# An antibody interface with a streptococcal DUF4649 protein

An exposed stretch of hydrophobic side chains flanked by charges poses a double problem: a binder must cover the nonpolar surface while accommodating the polar groups at its rim. The DUF4649 family protein of *Streptococcus thoraltensis* presents such a site, formed by a loop and its neighbouring helices. All structures and binding effects described here are computed rather than measured.

Target sequence: MLIITYLNDVKQEKEISYESYDAYRQAQMACMVGISDHFPVIKVLYKGEEIDYSGNFGNLFYALDKKI

Starting antibody Fv: VH: EVQLVESGGGLVQPGGSLRLSCAASGYSLKRKHIHWVRQAPGKGLEWVGMIFPYESFTRFNPNFKDRFTISADTSKNTAYLQMNSLRAEDTAVYYCATMSRSTRSFLYWGQGTLVTVSS VL: DIQMTQSPSSLSASVGDRVTITCKSSQSLYNKDVEINFLAWYQQKPGKAPKLLIYWASSLQSGVPSRFSGSGSGTDFTLTISSLQPEDFATYYCQQGLTLPLTFGQGTKVEIK

Here is the predicted structure of the unmutated complex.
Amino acid sequence: MLIITYLNDVKQEKEISYESYDAYRQAQMACMVGISDHFPVIKVLYKGEEIDYSGNFGNLFYALDKKI
Amino acid sequence: EVQLVESGGGLVQPGGSLRLSCAASGYSLKRKHIHWVRQAPGKGLEWVGMIFPYESFTRFNPNFKDRFTISADTSKNTAYLQMNSLRAEDTAVYYCATMSRSTRSFLYWGQGTLVTVSS
Amino acid sequence: DIQMTQSPSSLSASVGDRVTITCKSSQSLYNKDVEINFLAWYQQKPGKAPKLLIYWASSLQSGVPSRFSGSGSGTDFTLTISSLQPEDFATYYCQQGLTLPLTFGQGTKVEIK
Repeated sequence: MLIITYLNDVKQEKEISYESYDAYRQAQMACMVGISDHFPVIKVLYKGEEIDYSGNFGNLFYALDKKI
Repeated sequence: EVQLVESGGGLVQPGGSLRLSCAASGYSLKRKHIHWVRQAPGKGLEWVGMIFPYESFTRFNPNFKDRFTISADTSKNTAYLQMNSLRAEDTAVYYCATMSRSTRSFLYWGQGTLVTVSS
Repeated sequence: DIQMTQSPSSLSASVGDRVTITCKSSQSLYNKDVEINFLAWYQQKPGKAPKLLIYWASSLQSGVPSRFSGSGSGTDFTLTISSLQPEDFATYYCQQGLTLPLTFGQGTKVEIK
């Protein structure tokens, strides 16, 4: 389970979850997301553990590729 | 300024092959989603397939999967559409375009390159 | 595959007219996880690539005149041109972005009356 908390364009906290890291990757690679790349990421939980990340939603894909 | 330029179109016989190029300038294709969309003369738009060059990840419209492949050379900032076993119904203008993950729409398009499949 | 059906297939109109084009999808284009209808509208002039007008059913692309607007949700969508200009005579396409393969409507040709 990967859970990503981000801020949308009106600064509301939103959350999106994926059943697995592979499900997240498939969505990103297939261009099937729907969340703007520039939206700030507040928190990333992977298998219940917080991953240290500071940045936007778009760059998270490349950061996780290095960590997981 | 972002530009996409297709090339490699022309006249080809049925059963033949052709490789189209989509050269980008103004940004790097490595982290972009490059799509091919075609339009037969006087007809509507048809999605052919896509590549995400960072992972060399591809997806295809099932109508083309066995005959067409998509690749990219990030050092040349260019994507390719390899078309094999061409048929008369493949006659079309072929566009490359980039798709935004968030909008899932095509903002940047090339000018298109014409492929004519005729005896 | 999601089928996209536009109506009408063509129309004739005069400069200054209000023009309405509809697009129906065979499945809902609403994604509840992100609360977005993945429907886009394009304008295409002869010999040119399509130009993006509207994304997310109702969001106006930067640089597109405000006389263009999009509305609708689920399976039923509308493109409206509030006051048709000479440069608006073109063919218009809707496109769904919910699932692969991406699919387009058959097009609506807007002609001078």

H: and L: mark the antibody's heavy and light chains, each numbered sequentially; unprefixed residues belong to the target. Each variant is built on, and compared with, the best design so far, called the reference.

## The heavy-chain loops over Arg25 to Asp37

The first substitution, H:S102W, replaces a CDR-H3 serine that lies against Ile35 and Ser36. Carrying it, the modelled complex appears less stable than the reference. No reliable pose emerges, so whether the large indole is poorly accommodated here remains unclear.

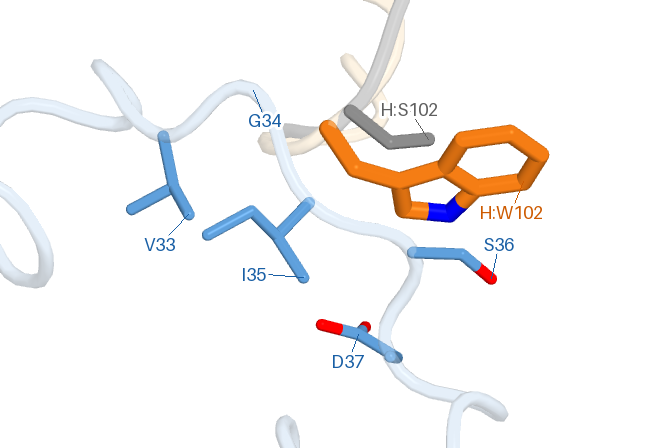
H:S102W beside Ile35, Ser36 and Asp37, with the old side chain gray, the new one orange and target residues blue. Only one of the repeated predictions is pictured each time, with dashes for its possible hydrogen bonds; a bond that most other predictions lack is treated as absent in the text.

H:E55W removes a CDR-H2 glutamate that pairs with Arg25 and touches Met29, but also sits near the like charge of Asp65. Predicted binding is diminished. The placement is uncertain, though a bulky, neutral ring may suit this charged setting poorly.

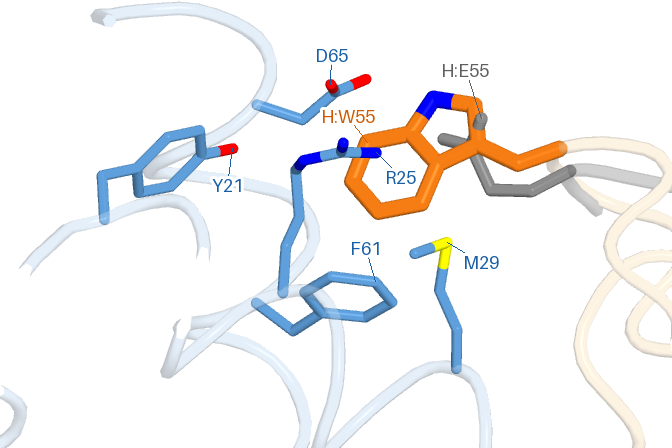
H:E55W with Arg25, Met29, Phe61 and Asp65.

The next variant combines H:R101Y, L:F38T and L:L98I. H:Arg101 hydrogen-bonds to Gln28, rests on Cys31 and Val33, bonds backbone to backbone with Gly34 and forms a salt bridge with Asp37. L:Phe38 covers Gly34, while L:Leu98 grazes Met32. Under these substitutions, the interface is expected to become weaker. No dependable structure results; losing the arginine's charge is a plausible cause, but is not isolated.

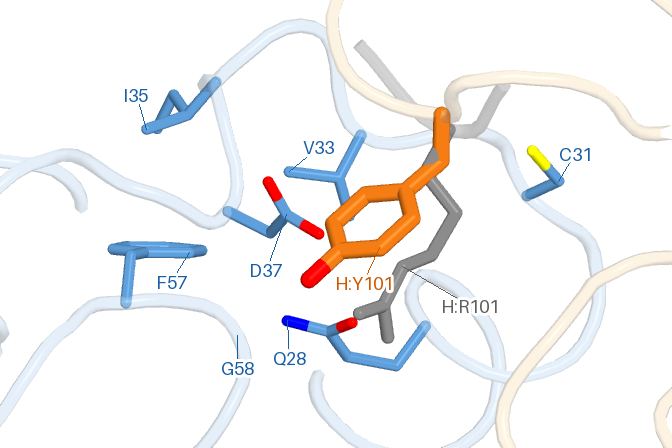
H:R101Y with Gln28, Cys31, Val33 and Asp37.

H:M50F, H:F52W and H:E55F enlarge the CDR-H2 side chains that meet Ala30, Met29 with Phe61, and Arg25 with Met29, respectively. When they are applied, predicted contact with the target weakens sharply. The pose is unresolved, and crowding against the helices is only one possible explanation.

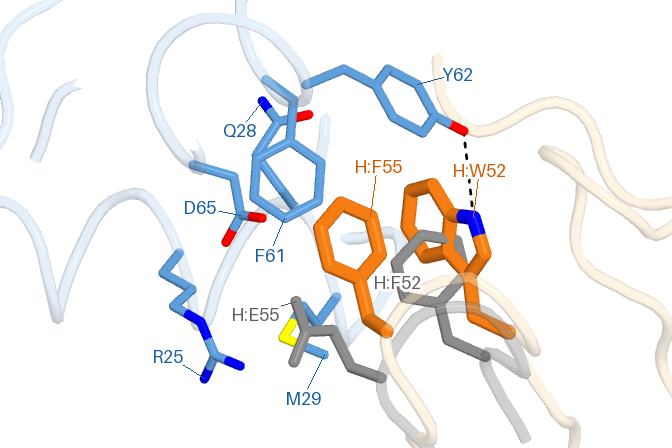
H:E55F and H:F52W with Arg25, Met29, Phe61 and Asp65.

H:S100L alters a CDR-H3 residue that only brushes Cys31. Relative to the reference, it leaves the computed association essentially unaltered, and it is not retained. Leucine makes the same glancing contact, so its extra nonpolar surface apparently goes unused.

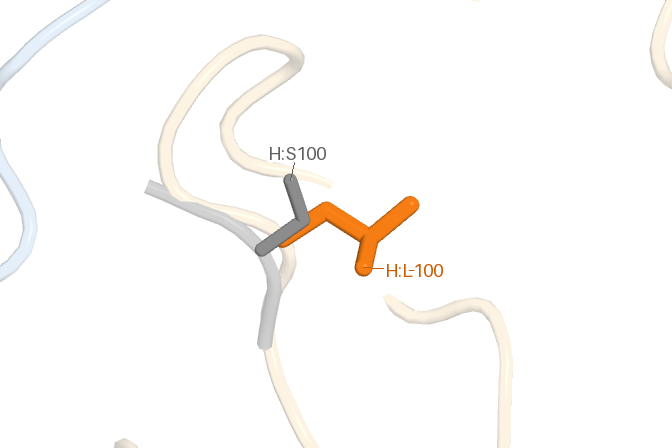
H:S100L, with no target residue close enough to be drawn.

H:F57I replaces the CDR-H2 ring lying across Met29 and Ala30. The modelled complex appears far less stable. Although the new arrangement cannot be determined, both residues are hydrophobic, which suggests that shape matters: branched isoleucine may not reproduce the flat face of an aromatic ring.

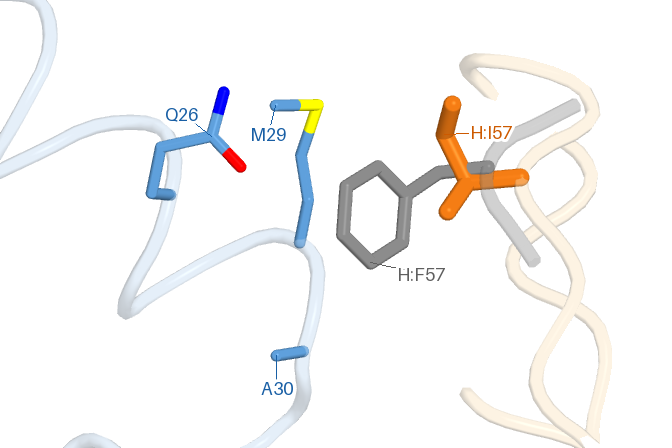
H:F57I with Gln26, Met29 and Ala30.

## Around Cys31 and Met32

H:M99T, H:R104P and L:L100A shorten side chains around the target loop. H:Met99 rests on Cys31, L:Leu100 on Met32, and H:Arg104 on Met32 and Val33, also bonding to the Val33 backbone. Predicted binding is reduced. Threonine scarcely reaches Cys31, alanine makes no lasting contact, and proline touches Cys31 in place of the arginine's partners. H:Arg101 trades its packing on Cys31 and Val33 for bonds to Gly58 and Tyr62. Together, the substitutions probably leave the hydrophobic loop less well enclosed.

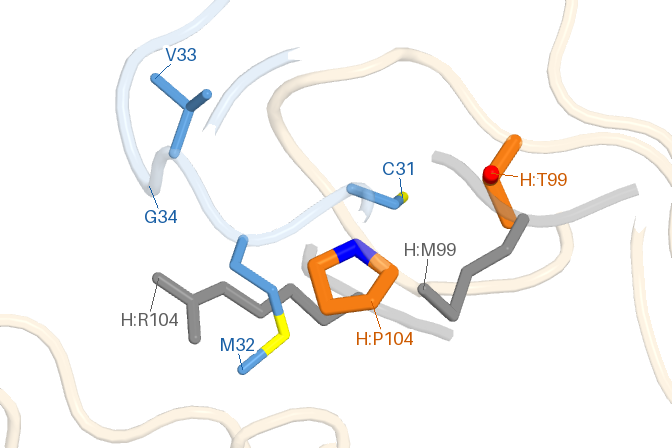
H:R104P and H:M99T with Cys31, Met32, Val33 and Gly34.

L:L98Y changes the CDR-L3 leucine at the fringe of Met32. The interface is expected to become neither stronger nor weaker, and the reference stands. Tyrosine reaches Met32 no better, consistent with a peripheral position.

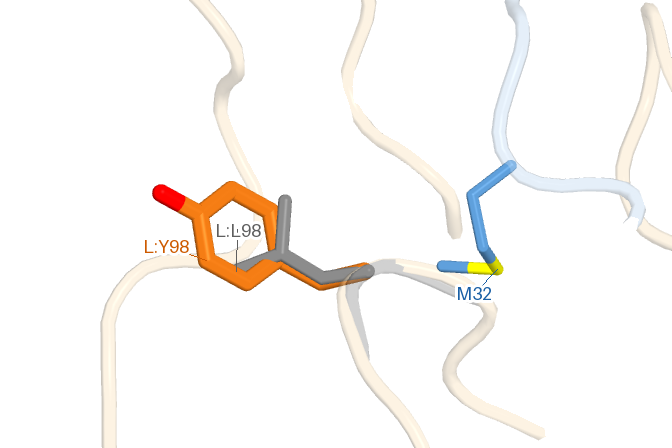
L:L98Y beside Met32.

## Between Arg25 and Asp65

H:E55K reverses the charge of the glutamate that pairs with Arg25, touches Met29 and lies near Asp65. With it, predicted contact with the target strengthens, and this variant becomes the reference. Lysine forms a salt bridge with Asp65, and neighbouring H:Tyr54 now packs against that aspartate too. The Met29 contact is lost and an unfavourable like charge remains, now with Arg25. Asp65 thus seems the more valuable partner, one that tryptophan could not pair with ionically.

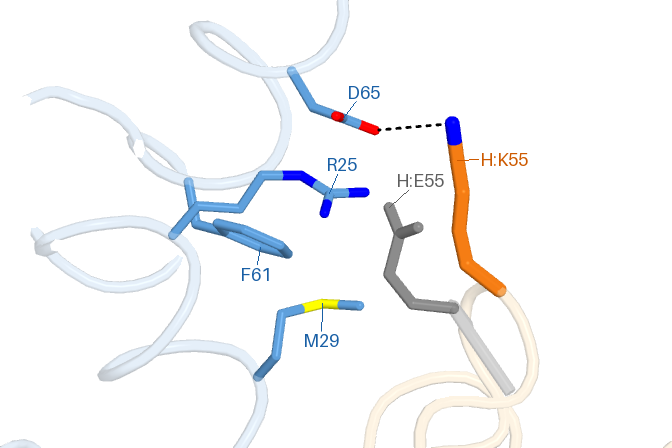
H:E55K with Arg25, Met29, Phe61 and Asp65.

## Tyr62 and the flanks of the target loop

H:R31F, L:F38W and L:L98I alter the CDR-H1 arginine lying on Tyr62, the CDR-L1 ring over Gly34 and the leucine near Met32. They greatly weaken the computed association. No trustworthy pose is available to assign the cause, although tryptophan might be too large for the close approach that Gly34 allows.

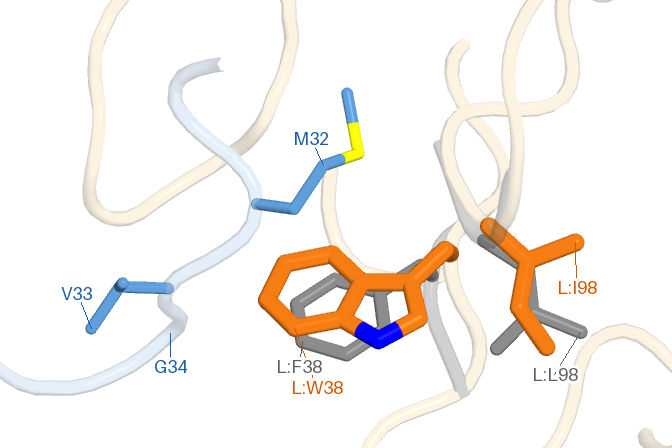
L:F38W and L:L98I with Met32, Val33 and Gly34.

H:R31S and H:R104Y replace the arginines on Tyr62 and on Met32 and Val33, while L:D33E lengthens an aspartate that skims Ile16. The modelled complex appears about as stable as the reference, which is kept. Tyrosine spreads over Cys31, Val33, Gly34 and Ile35 and bonds to the Ile35 backbone, while glutamate stays marginal. Serine hardly touches Tyr62, H:Met50 leaves Ala30, and H:Arg101 loses its packing on Cys31 and Val33. Gains and losses may cancel.

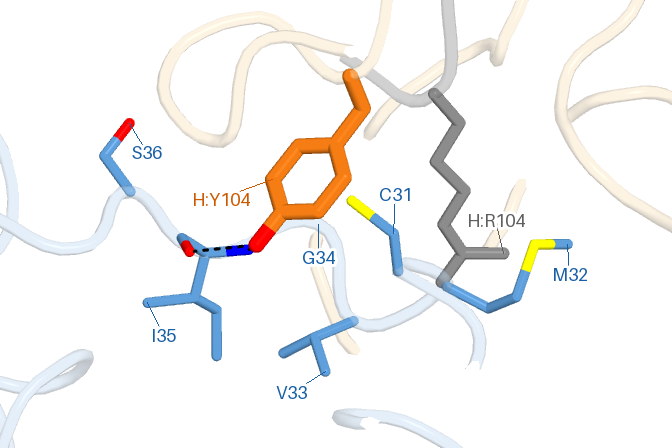
H:R104Y with the loop from Cys31 to Ser36.

H:F57Y adds a hydroxyl to the ring on Met29 and Ala30, while H:R104I and L:L100E change the residues flanking Met32. Predicted binding is diminished. Tyrosine keeps the ring's contacts, but isoleucine retains only Met32, and glutamate merely skirts Ala30 and Met32. H:Arg59 also loses its hydrogen bond to Gln26. A carboxylate beside nonpolar residues is a likely liability, though its share cannot be separated.

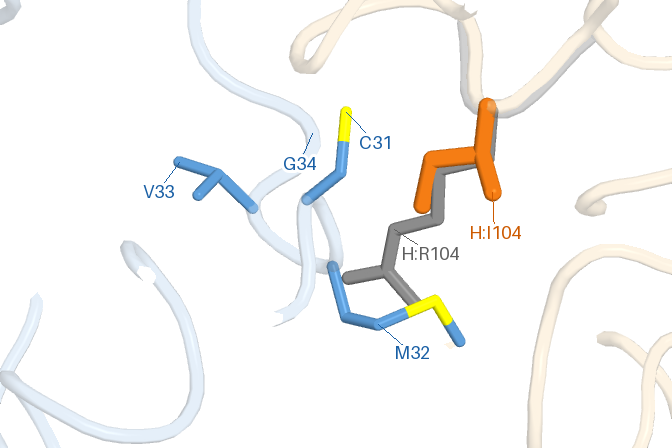
H:R104I with Cys31, Met32, Val33 and Gly34.

## Ile35 and the edges of the site

H:S102W returns at the serine beside Ile35 and Ser36, now with H:I34V, which has no regular target contact, and L:G97A, at the margin of Met32. The interface is expected to become stronger, and all three substitutions enter the reference. Tryptophan keeps the serine's partners and reaches Phe39; H:Tyr54 gains Met29, while H:Phe52 loses Phe61. Added aromatic packing is an attractive explanation, yet H:S102W alone fared worse. Its value may depend on its companions or on H:Lys55.

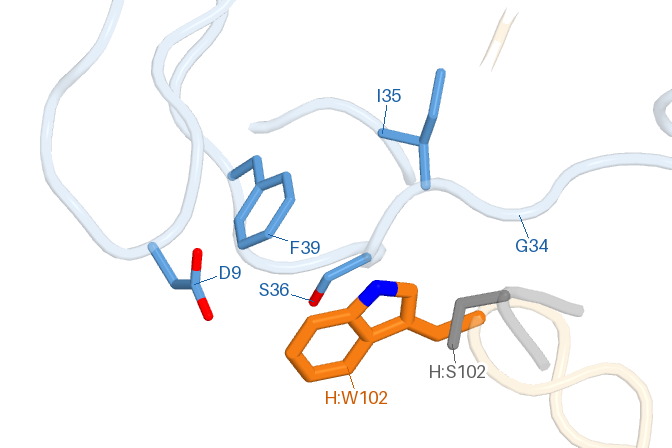
H:S102W with Asp9, Ile35, Ser36 and Phe39.

H:L107A trims a CDR-H3 leucine that makes no sustained contact with the target. Predicted contact should persist largely unchanged, and the substitution is not adopted. Alanine also stays clear of the target, and renewed packing of H:Arg104 on Val33 brings no evident benefit.

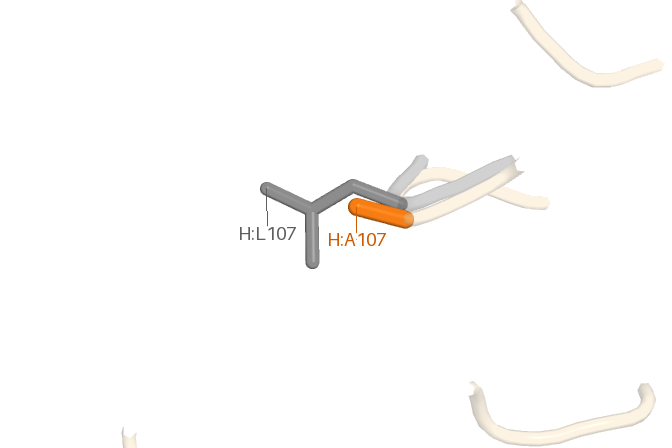
H:L107A, with no target residue near enough to be shown.

H:S105T, L:I36V and L:L98F change a serine away from the target and residues that lightly touch Gly34 and Met32, respectively. They strengthen the computed association and are carried forward together. Threonine and valine make no stable contact, and phenylalanine remains at the edge of Met32, so direct contacts do not explain the gain. A new salt bridge between L:Glu35 and Lys14 suggests a small repositioning of CDR-L1.

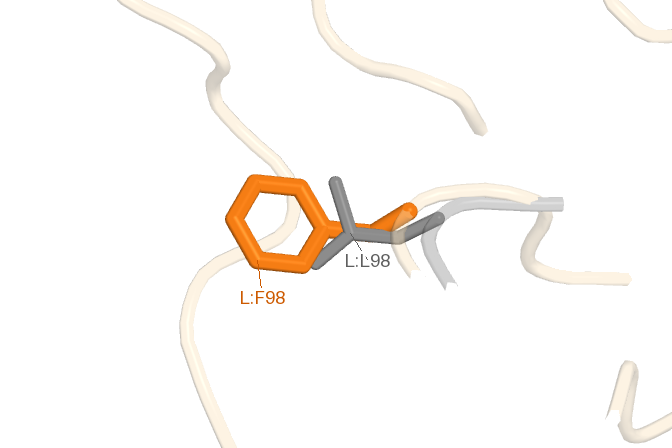
L:L98F, with no target residue within drawing distance.

H:R59E, H:M99K and L:L100F replace the hydrogen-bond partner of Gln26 and the side chains resting on Cys31 and Met32. The modelled complex appears much less stable. Glutamate disengages from the target, lysine still lies on Cys31, and phenylalanine covers both Ala30 and Met32. H:Arg31 loses a bond to Asn59, and H:Arg101 its packing on Val33. The lost bonds and a charge in nonpolar surroundings may outweigh the broader ring contact.

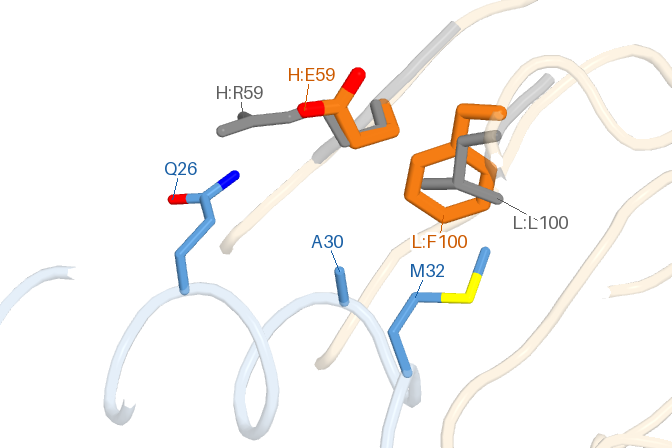
L:L100F and H:R59E with Gln26, Ala30 and Met32.

## What the target asks of a binder

The best design carries H:I34V, H:E55K, H:S102W, H:S105T, L:I36V, L:G97A and L:L98F. Its interface is modelled with confidence, and it is predicted to bind far better than the starting antibody.

Final sequence: VH: EVQLVESGGGLVQPGGSLRLSCAASGYSLKRKHVHWVRQAPGKGLEWVGMIFPYKSFTRFNPNFKDRFTISADTSKNTAYLQMNSLRAEDTAVYYCATMSRWTRTFLYWGQGTLVTVSS VL: DIQMTQSPSSLSASVGDRVTITCKSSQSLYNKDVEVNFLAWYQQKPGKAPKLLIYWASSLQSGVPSRFSGSGSGTDFTLTISSLQPEDFATYYCQQAFTLPLTFGQGTKVEIK

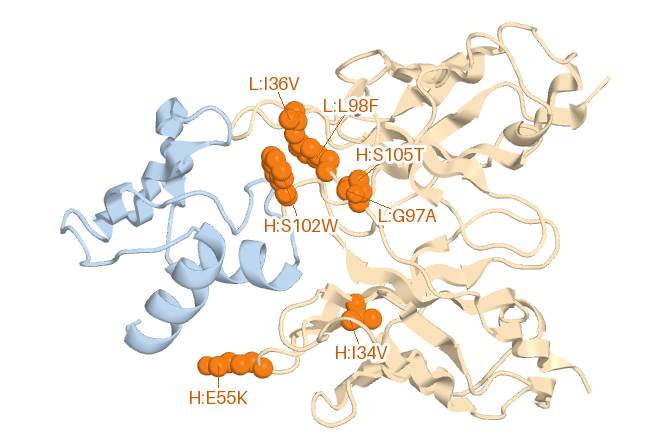
The whole final complex, with the target pale blue, the binder pale orange and side chains that differ from the start as orange spheres.

The predictions favor nonpolar cover for the target from Met29 to Ile35: aromatic H:Phe57 on Met29 and Ala30, H:Met99 on Cys31, L:Leu100 on Met32 and L:Phe38 on Gly34. H:Trp102 extends this cover to Phe39 and Asp9, but is supported only in combination with other substitutions.

Around this core, they favor complementary polar groups, most clearly H:Lys55 facing Asp65. The best design also pairs H:Arg101 with Gln28 and Asp37, H:Arg59 with Gln26 and L:Glu35 with Lys14, while H:His33 and H:Arg104 bond to the target backbone. Single substitutions at the peripheral H:Ser100, H:Leu107 and L:Leu98 make little predicted difference.

The clearest things to avoid are a branched aliphatic residue in place of H:Phe57 and a bulky aromatic between Arg25 and Asp65. Combined variants also argue, less directly, against enlarging several CDR-H2 residues at once, and against shortening or charging the nonpolar side chains that meet Cys31 and Met32.